User: What chemical problem does a binder face on the molybdopterin synthase sulfur carrier subunit from Burkholderiales? Here are the target and a 94-residue minibinder.

Target: MTPTIELLAFGGTREIVGAAQISFPLALTCTADHLLDTLCLHYPALAPRRQVLRLAVNGAYVGPDAQVSPGDEVALIPPVSGG

Starting binder: RFLAEFEETMADFRDYARRKRRTRPALRRAARSLLWGLVDTALPRRFEERLGPAADGVSEATKHAFLREEMGFDDATIARLDAIVDRTVEEILQ

Modelled complex:
């Protein structure tokens, strides 16, 4: 079995990921910040907005040092357009 | 423009969460986490500088004052955001 997270994508990030929900590979626990970097490598269209991307993990809005583990539900929070 | 982004995010969340079995408190927490995350993306430098990236441990009164001062939301708009959260949760539970 391949360790994964359940990645949820909303709004404009849903268009980039290509689905509202996917299983995304994550072999080992990492930080939210590391996961965001990994997502930007996998989905290059996210990279221009890397600095304003945010995550929620298992229904909780988290900071960059939060742990993300295989089996977690991870929401990729879209940046608000404007400004 | 924030309300439109928030309503779209809540609609996406509703469509996802209907396929899951979750309690009302868990759904409300998740919806509110999405709200707060969107706020943080709108004002990331100032929000992060004052409250930290996650806004963890910040009282509801402080969060509402922040929305009034930094986003320019009146009390009716803030109440509407809370109502959208509650309506979304109830729609999921139906």
């Amino acid at each position: 079995m391949t360790p994964t997270i359940e990645l949820l994508a909303f709004g404009g990030t849903r268009e980039i990921v290509g689905a509202a929900q996917i299983s995304f590979p994550l072999a080992l626990t990492c930080t939210a910040d590391h996961l965001l970097d990994t997502l930007c490598l996998h989905y290059p269209a996210l990279a221009p907005r890397r600095q304003v991307l945010r995550l929620a993990v298992n229904g909780a809005y988290v900071g960059p040092d939060a742990q993300v583990s295989p089996g977690d539900e991870v929401a990729l929070i879209p940046p608000v357009s404007g400004g | 423009r924030f309300l439109a982004e928030f309503e779209e995010t809540m609609a996406d969340f509703r469509d996802y969460a209907r396929r899951k079995r979750r309690t009302r408190p868990a759904l409300r927490r998740a919806a509110r986490s999405l709200l707060w995350g969107l706020v943080d993306t709108a004002l990331p430098r100032r929000f992060e500088e004052r409250l930290g990236p996650a806004a963890d441990g910040v009282s509801e009164a402080t969060k509402h004052a922040f929305l009034r001062e930094e986003m320019g939301f009146d009390d009716a708009t803030i109440a509407r955001l809370d109502a959208i959260v509650d309506r979304t949760v109830e729609e999921i539970l139906q």

Advisor: It must cover exposed hydrophobic side chains while satisfying the charges and backbone groups beside them. The target presents F10, Y61 and a stretch from I77 to V80, bordered by acidic E6 and E73 and basic R14 and R54. The binder meets them mainly with its first two helices. Every structure and outcome here is a computational prediction, with no assay behind it.

User: The first step is F13→L in helix 1 with G37→A in helix 2. F13 grazes target F10, while G37 lies just within reach of target R54, Y61 and I77. How does this change engagement?

Advisor: Predicted engagement weakens sharply, and no reliable pose emerges. Even a methyl group may crowd position 37, or leucine may fill too little space at 13. The pair does not separate these possibilities.

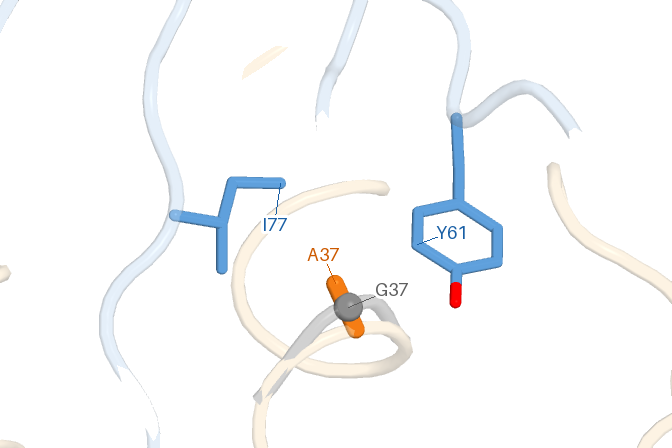
G37→A near target Y61 and I77, with the old side chain gray, the new one orange and target residues blue. Here and below, any dashes link polar atoms that lie close in one sampled model; a bond that most other predictions lack is treated as absent in the text.

User: Next come S33→K and A42→S in helix 2. S33 rests on target A60 and Y61 and hydrogen-bonds to the backbone of G59 and Y61; A42 touches target V80. What do you anticipate?

Advisor: A large predicted decline, with no dependable placement of the binder. Lysine may be too long for serine's close approach to the backbone, and a hydroxyl at 42 may suit the valine poorly.

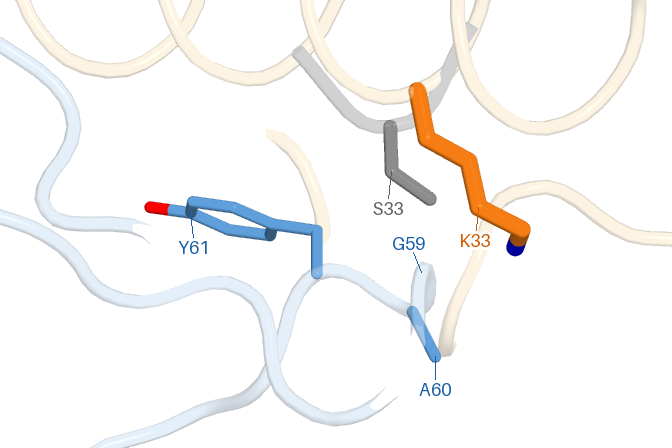
S33→K beside target G59, A60 and Y61.

User: Consider D12→K, R19→Q and W36→H. In helix 1, D12 touches target F10, hydrogen-bonds to the G11 backbone and pairs with R14, while R19 hydrogen-bonds to target Q21. W36 brushes target Y61. Tighter or looser?

Advisor: Much looser in the prediction, with the pose unresolved. Charge reversal at 12 is a plausible cause, since lysine would repel target R14 and cannot accept a hydrogen bond, but the other replacements may contribute.

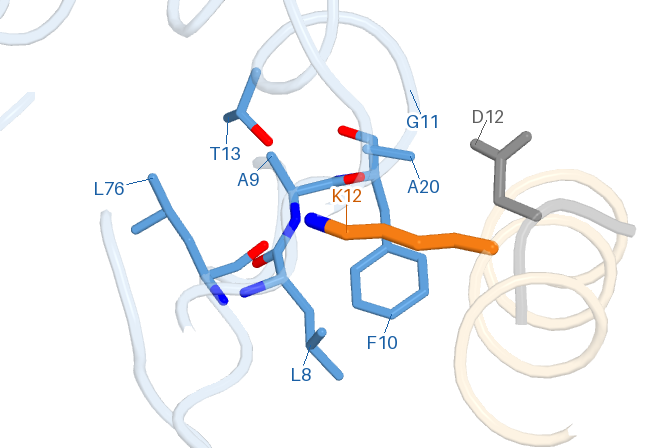
D12→K overlaid on the earlier pose, near target A9, F10 and G11.

User: P53→A and A54→D alter a binder loop. Both old residues skim target Y61, and P53 also skims G63. Better, worse or the same?

Advisor: About the same, as modelled. Neither new residue holds a target contact, and binder R19 loses its bond to target Q21. The loop seems peripheral in this design, and neither replacement is kept.

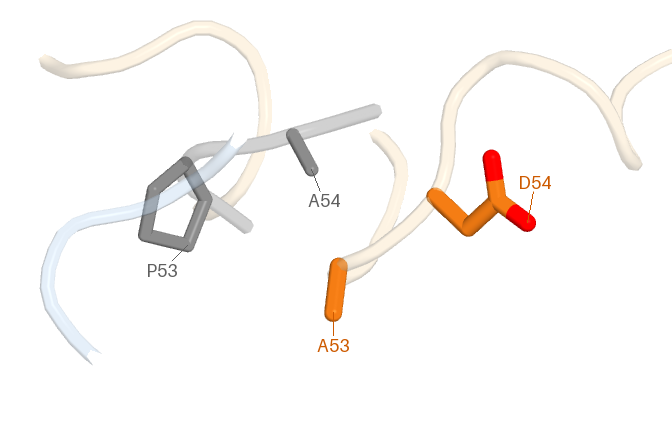
P53→A and A54→D, with the old binder overlaid on the new pose and no target residue close enough to draw.

User: Before I order R1→G with D12→E, does the pair hurt binding? R1 has no lasting target contact, and D12 meets target F10, G11 and R14.

Advisor: No, it is predicted to help, and this becomes the best design so far. E12 preserves aspartate's interactions and also lies against target R14, while G1 stays uninvolved. Binder E5 gains a bond to the target S81 backbone, though other contacts drop out. Glutamate's extra methylene may give the acid a more comfortable reach, but its effect is not isolated.

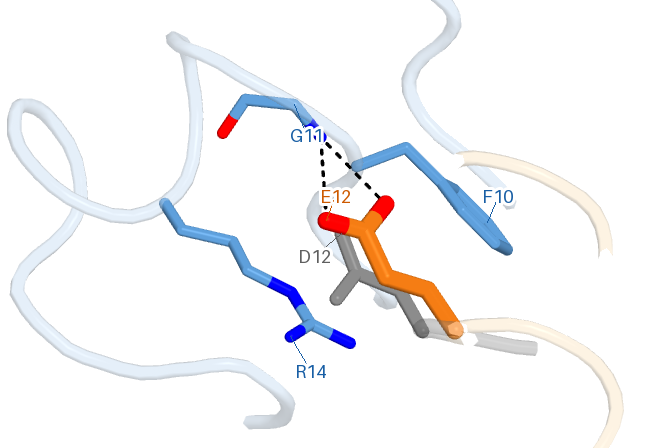
D12→E with target F10, G11 and R14.

User: Is Y16→F with T41→V worth pursuing? Y16, in helix 1, lies against target E6, L8, Q21 and E73, hydrogen-bonding to both glutamates. T41, in helix 2, touches target P79 and bonds to the V80 backbone.

Advisor: No, computed binding is worse. F16 keeps the same neighbours and V41 contacts target R54, P79 and V80, but their hydrogen bonds are gone. Each replacement removes a hydroxyl, and either loss could be the costly one.

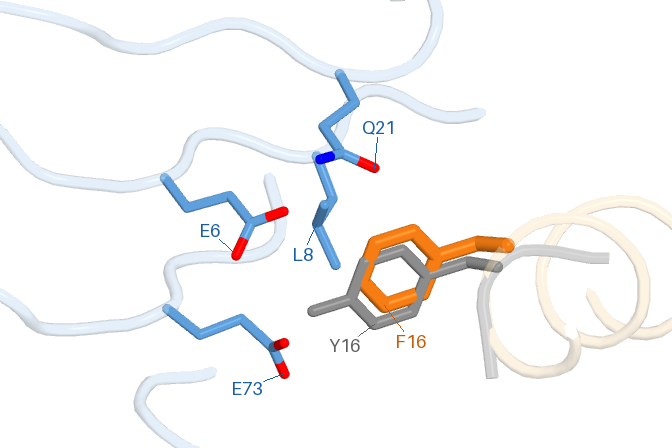
Y16→F among target E6, L8, Q21 and E73.

User: How do L38→I and P53→T change engagement? L38, in helix 2, sits against target I77 and V80, and P53 now makes no stable contact.

Advisor: Predicted engagement is essentially unchanged, so neither is adopted. I38 adds target P78, but binder L34 loses target I77, and T53 remains uninvolved. Swapping leucine for its isomer appears merely to redistribute the packing.

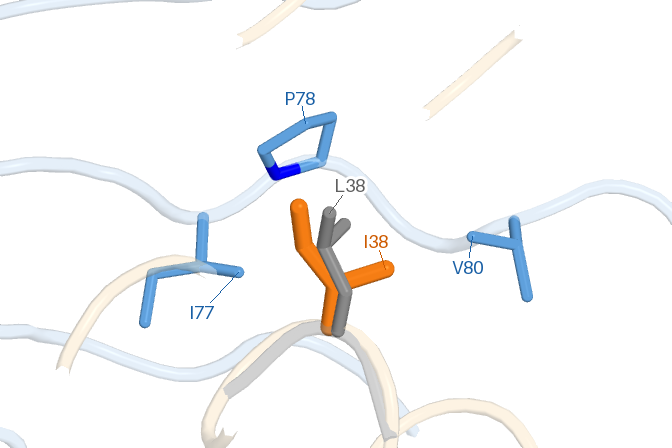
L38→I against target I77, P78 and V80.

User: What do you anticipate from S33→A with G37→D? S33 bonds to the backbone of target G59 and Y61, and G37 lightly touches target R54, Y61 and I77.

Advisor: A steep predicted decline, without a credible pose. Alanine gives up the hydrogen bonds, and aspartate puts bulk and charge where there was no side chain. Both replacements of G37 accompany a lost pose, suggesting that the helix approaches too closely to allow one.

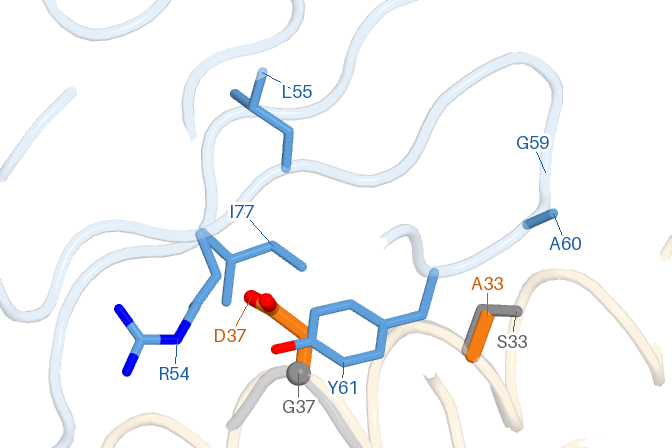
S33→A and G37→D overlaid on the earlier pose, near target R54, G59, A60, Y61 and I77.

User: Take D40→F in helix 2 and F47→R in helix 3. D40 forms a salt bridge with target R54 and a hydrogen bond with Y61, and both old residues lie against that tyrosine. Tighter or looser?

Advisor: Neither; predicted affinity roughly matches the best design so far, which stays. F40 rests on target Y61, while R47 makes no lasting contact. Binder E48 picks up the salt bridge to R54 and the bond to Y61, which may compensate for the missing aspartate.

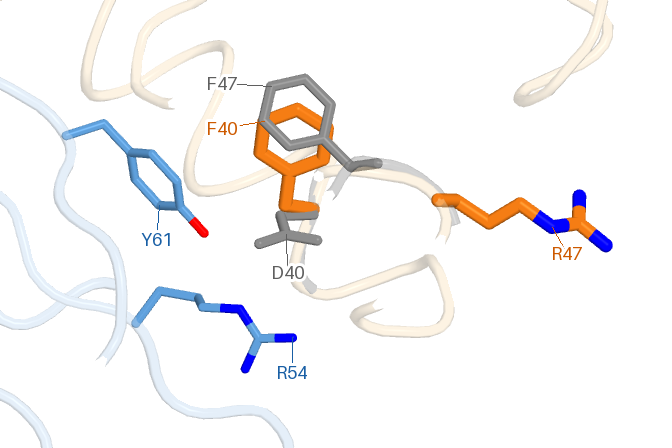
D40→F and F47→R around target R54 and Y61.

User: Now Y16→L, L34→W and L38→V. Y16 bonds to target E6 and E73. In helix 2, L34 covers target F10 and I77, and L38 covers I77 and V80. Better, worse or the same?

Advisor: Worse, by prediction. L16 touches target L8 and F10 but loses the glutamates. W34 extends to target A56 and P78, while V38 retains only V80. Binder E12 also loses its bond to the target G11 backbone, so the bulky tryptophan may be nudging helix 1, though any of these replacements could be responsible.

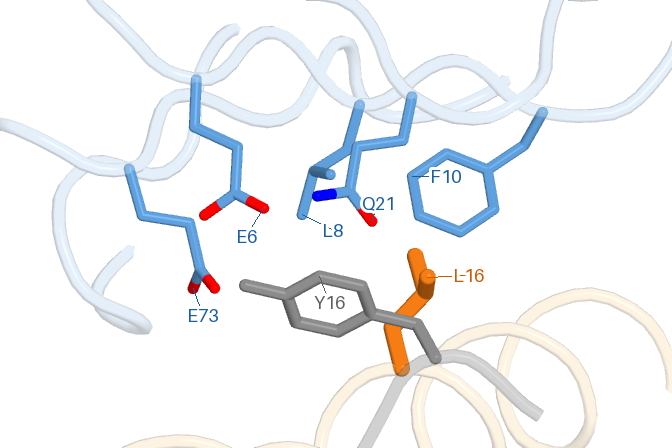
Y16→L with target E6, L8, F10, Q21 and E73.

User: Would R22→F with A30→L hurt binding? R22, in a loop, forms a salt bridge with target E73, and A30, in helix 2, just reaches target G59.

Advisor: Yes, predicted binding suffers greatly, and the binder adopts a different pose. F22 lands on target G59 and L30 on target I77. Losing the charge pair or crowding a close approach could each explain the shift.

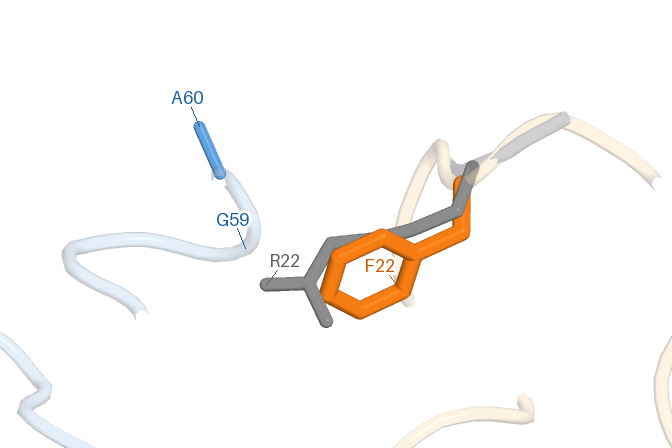
R22→F near target G59 and A60, with the old binder overlaid on the new pose.

User: Is F13→W with W36→Q worth pursuing? F13 now rests against target F10, and W36, in helix 2, only grazes target Y61.

Advisor: Yes, it is predicted to bind better, and both replacements carry forward. W13 stays on target F10, and Q36 settles against Y61. The larger ring may cover F10 more fully, while slimmer glutamine may fit more easily beside the tyrosine. Other contacts shift both ways, including loss of binder D40's salt bridge to target R54, so the credit is uncertain.

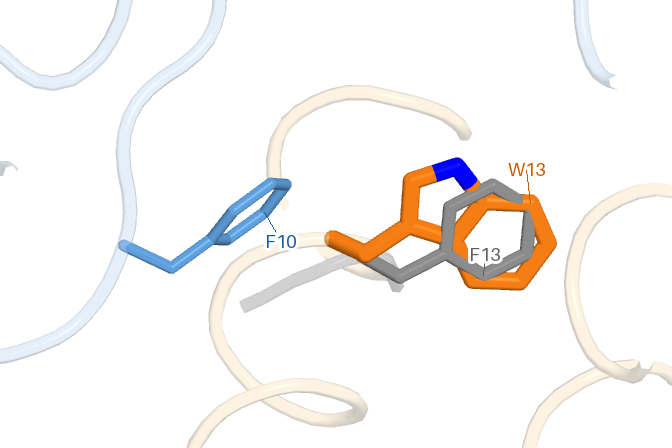
F13→W beside target F10.

User: How does Y16→L together with S33→A change engagement? Y16 hydrogen-bonds to target E6 and E73, and S33 to the backbone of target G59 and Y61.

Advisor: Predicted engagement stays about level, and the pair is not kept. L16 contacts target L8, F10 and A20, A33 still touches target A60 and Y61, and binder K20 gains a salt bridge to target E73. Both hydroxyls thus appear dispensable in this design. That points suspicion toward the replacements at 41, 34, 38 and 37 in the earlier declines, although the background has changed.

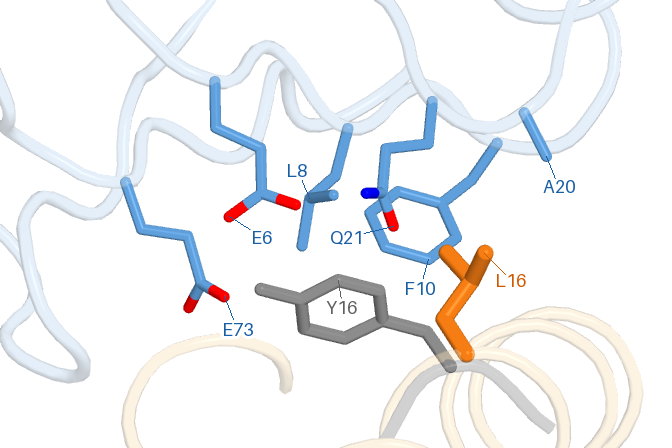
Y16→L with target E6, L8, F10, A20, Q21 and E73.

User: What do you anticipate from T9→I and L38→F? T9, in helix 1, touches target F10, and L38 lies across target I77, P78 and V80.

Advisor: A predicted improvement, giving a new best design so far. I9 spans target F10 and P78, whereas F38 contacts only V80. Exchanging threonine's hydroxyl for hydrocarbon plausibly suits this nonpolar patch, though phenylalanine's share cannot be separated.

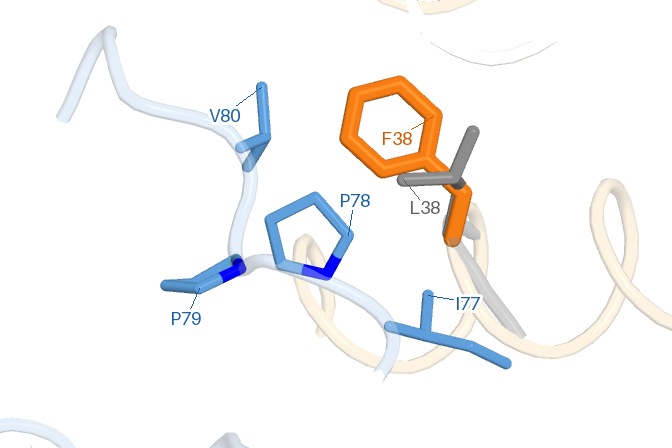
L38→F by target I77, P78, P79 and V80.

User: Next are R32→K in helix 2, L43→N in a loop and E48→R in helix 3. R32 and L43 have no regular target contact, while E48 currently pairs with target R54. Tighter or looser?

Advisor: Tighter in the prediction, and all of them carry forward. None of the new residues holds a target contact, and E48's salt bridge disappears. Binder A54 now rests against target Y61 and V62, hinting at a loop adjustment, but the contacts do not really explain the gain.

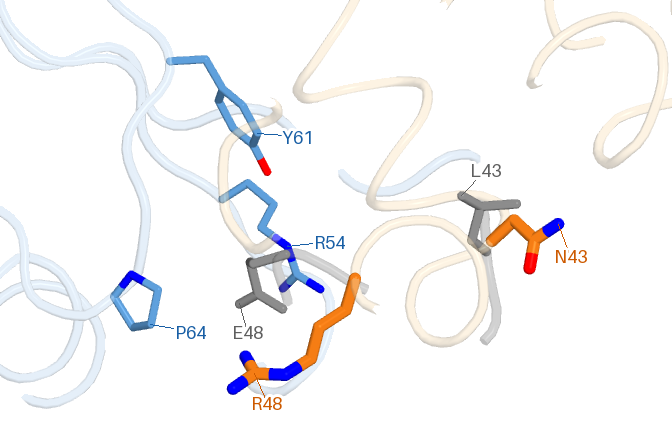
E48→R and L43→N with target R54, Y61 and P64.

User: Are I9→T and F38→Y together better, worse or the same? I9 touches target F10 and P78, and F38 touches target V80.

Advisor: Worse, as computed. T9 keeps target F10 but loses P78, while Y38 reaches target I77, P78 and V80. Both replacements bring a hydroxyl to a hydrophobic surface, which may cost more than the wider contact at 38 returns.

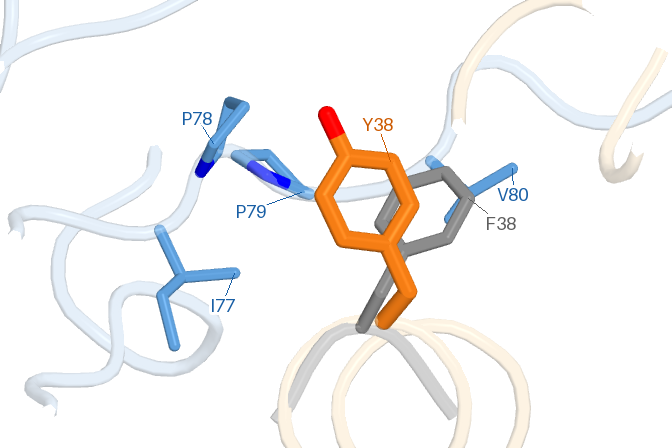
F38→Y by target I77, P78, P79 and V80.

User: Which design is best overall, and what does this target want?

Advisor: The best carries R1→G, T9→I, D12→E, F13→W, R32→K, W36→Q, L38→F, L43→N and E48→R. It is predicted to bind far better than the start, with a confidently modelled interface.

Final binder: GFLAEFEEIMAEWRDYARRKRRTRPALRRAAKSLLQGFVDTANPRRFRERLGPAADGVSEATKHAFLREEMGFDDATIARLDAIVDRTVEEILQ

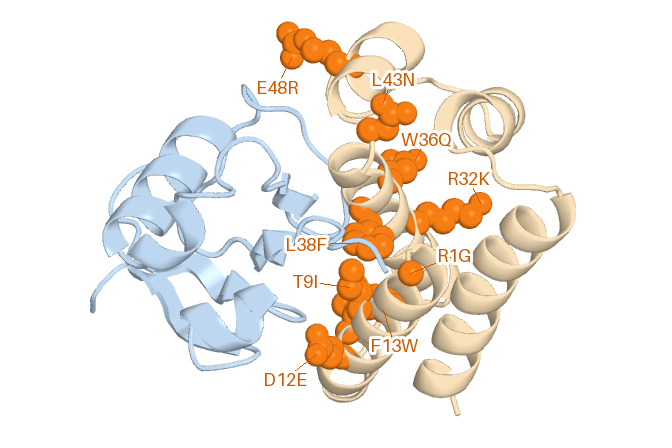
The whole final complex, with the target pale blue, the binder pale orange and side chains that differ from the start as orange spheres.

The predictions favor hydrophobic cover over target F10 and the I77 to V80 stretch, supplied by binder I9, W13, L34 and F38. Around it, they favor an acid at binder position 12 for target G11 and R14, arginine at 22 for target E73, and threonine at 41 for the target V80 backbone. Binder Q36, D40 and F47 meet target Y61, though D40 and F47 appear replaceable together. Position 16 accepts tyrosine or leucine in at least one background, and position 33 a small serine or alanine.

The predictions argue against any side chain at binder position 37, positive charge at 12, bulk at 30, 33 or 34, and hydroxyls at 9 and 38. Because every step combines replacements, each of these preferences remains an inference.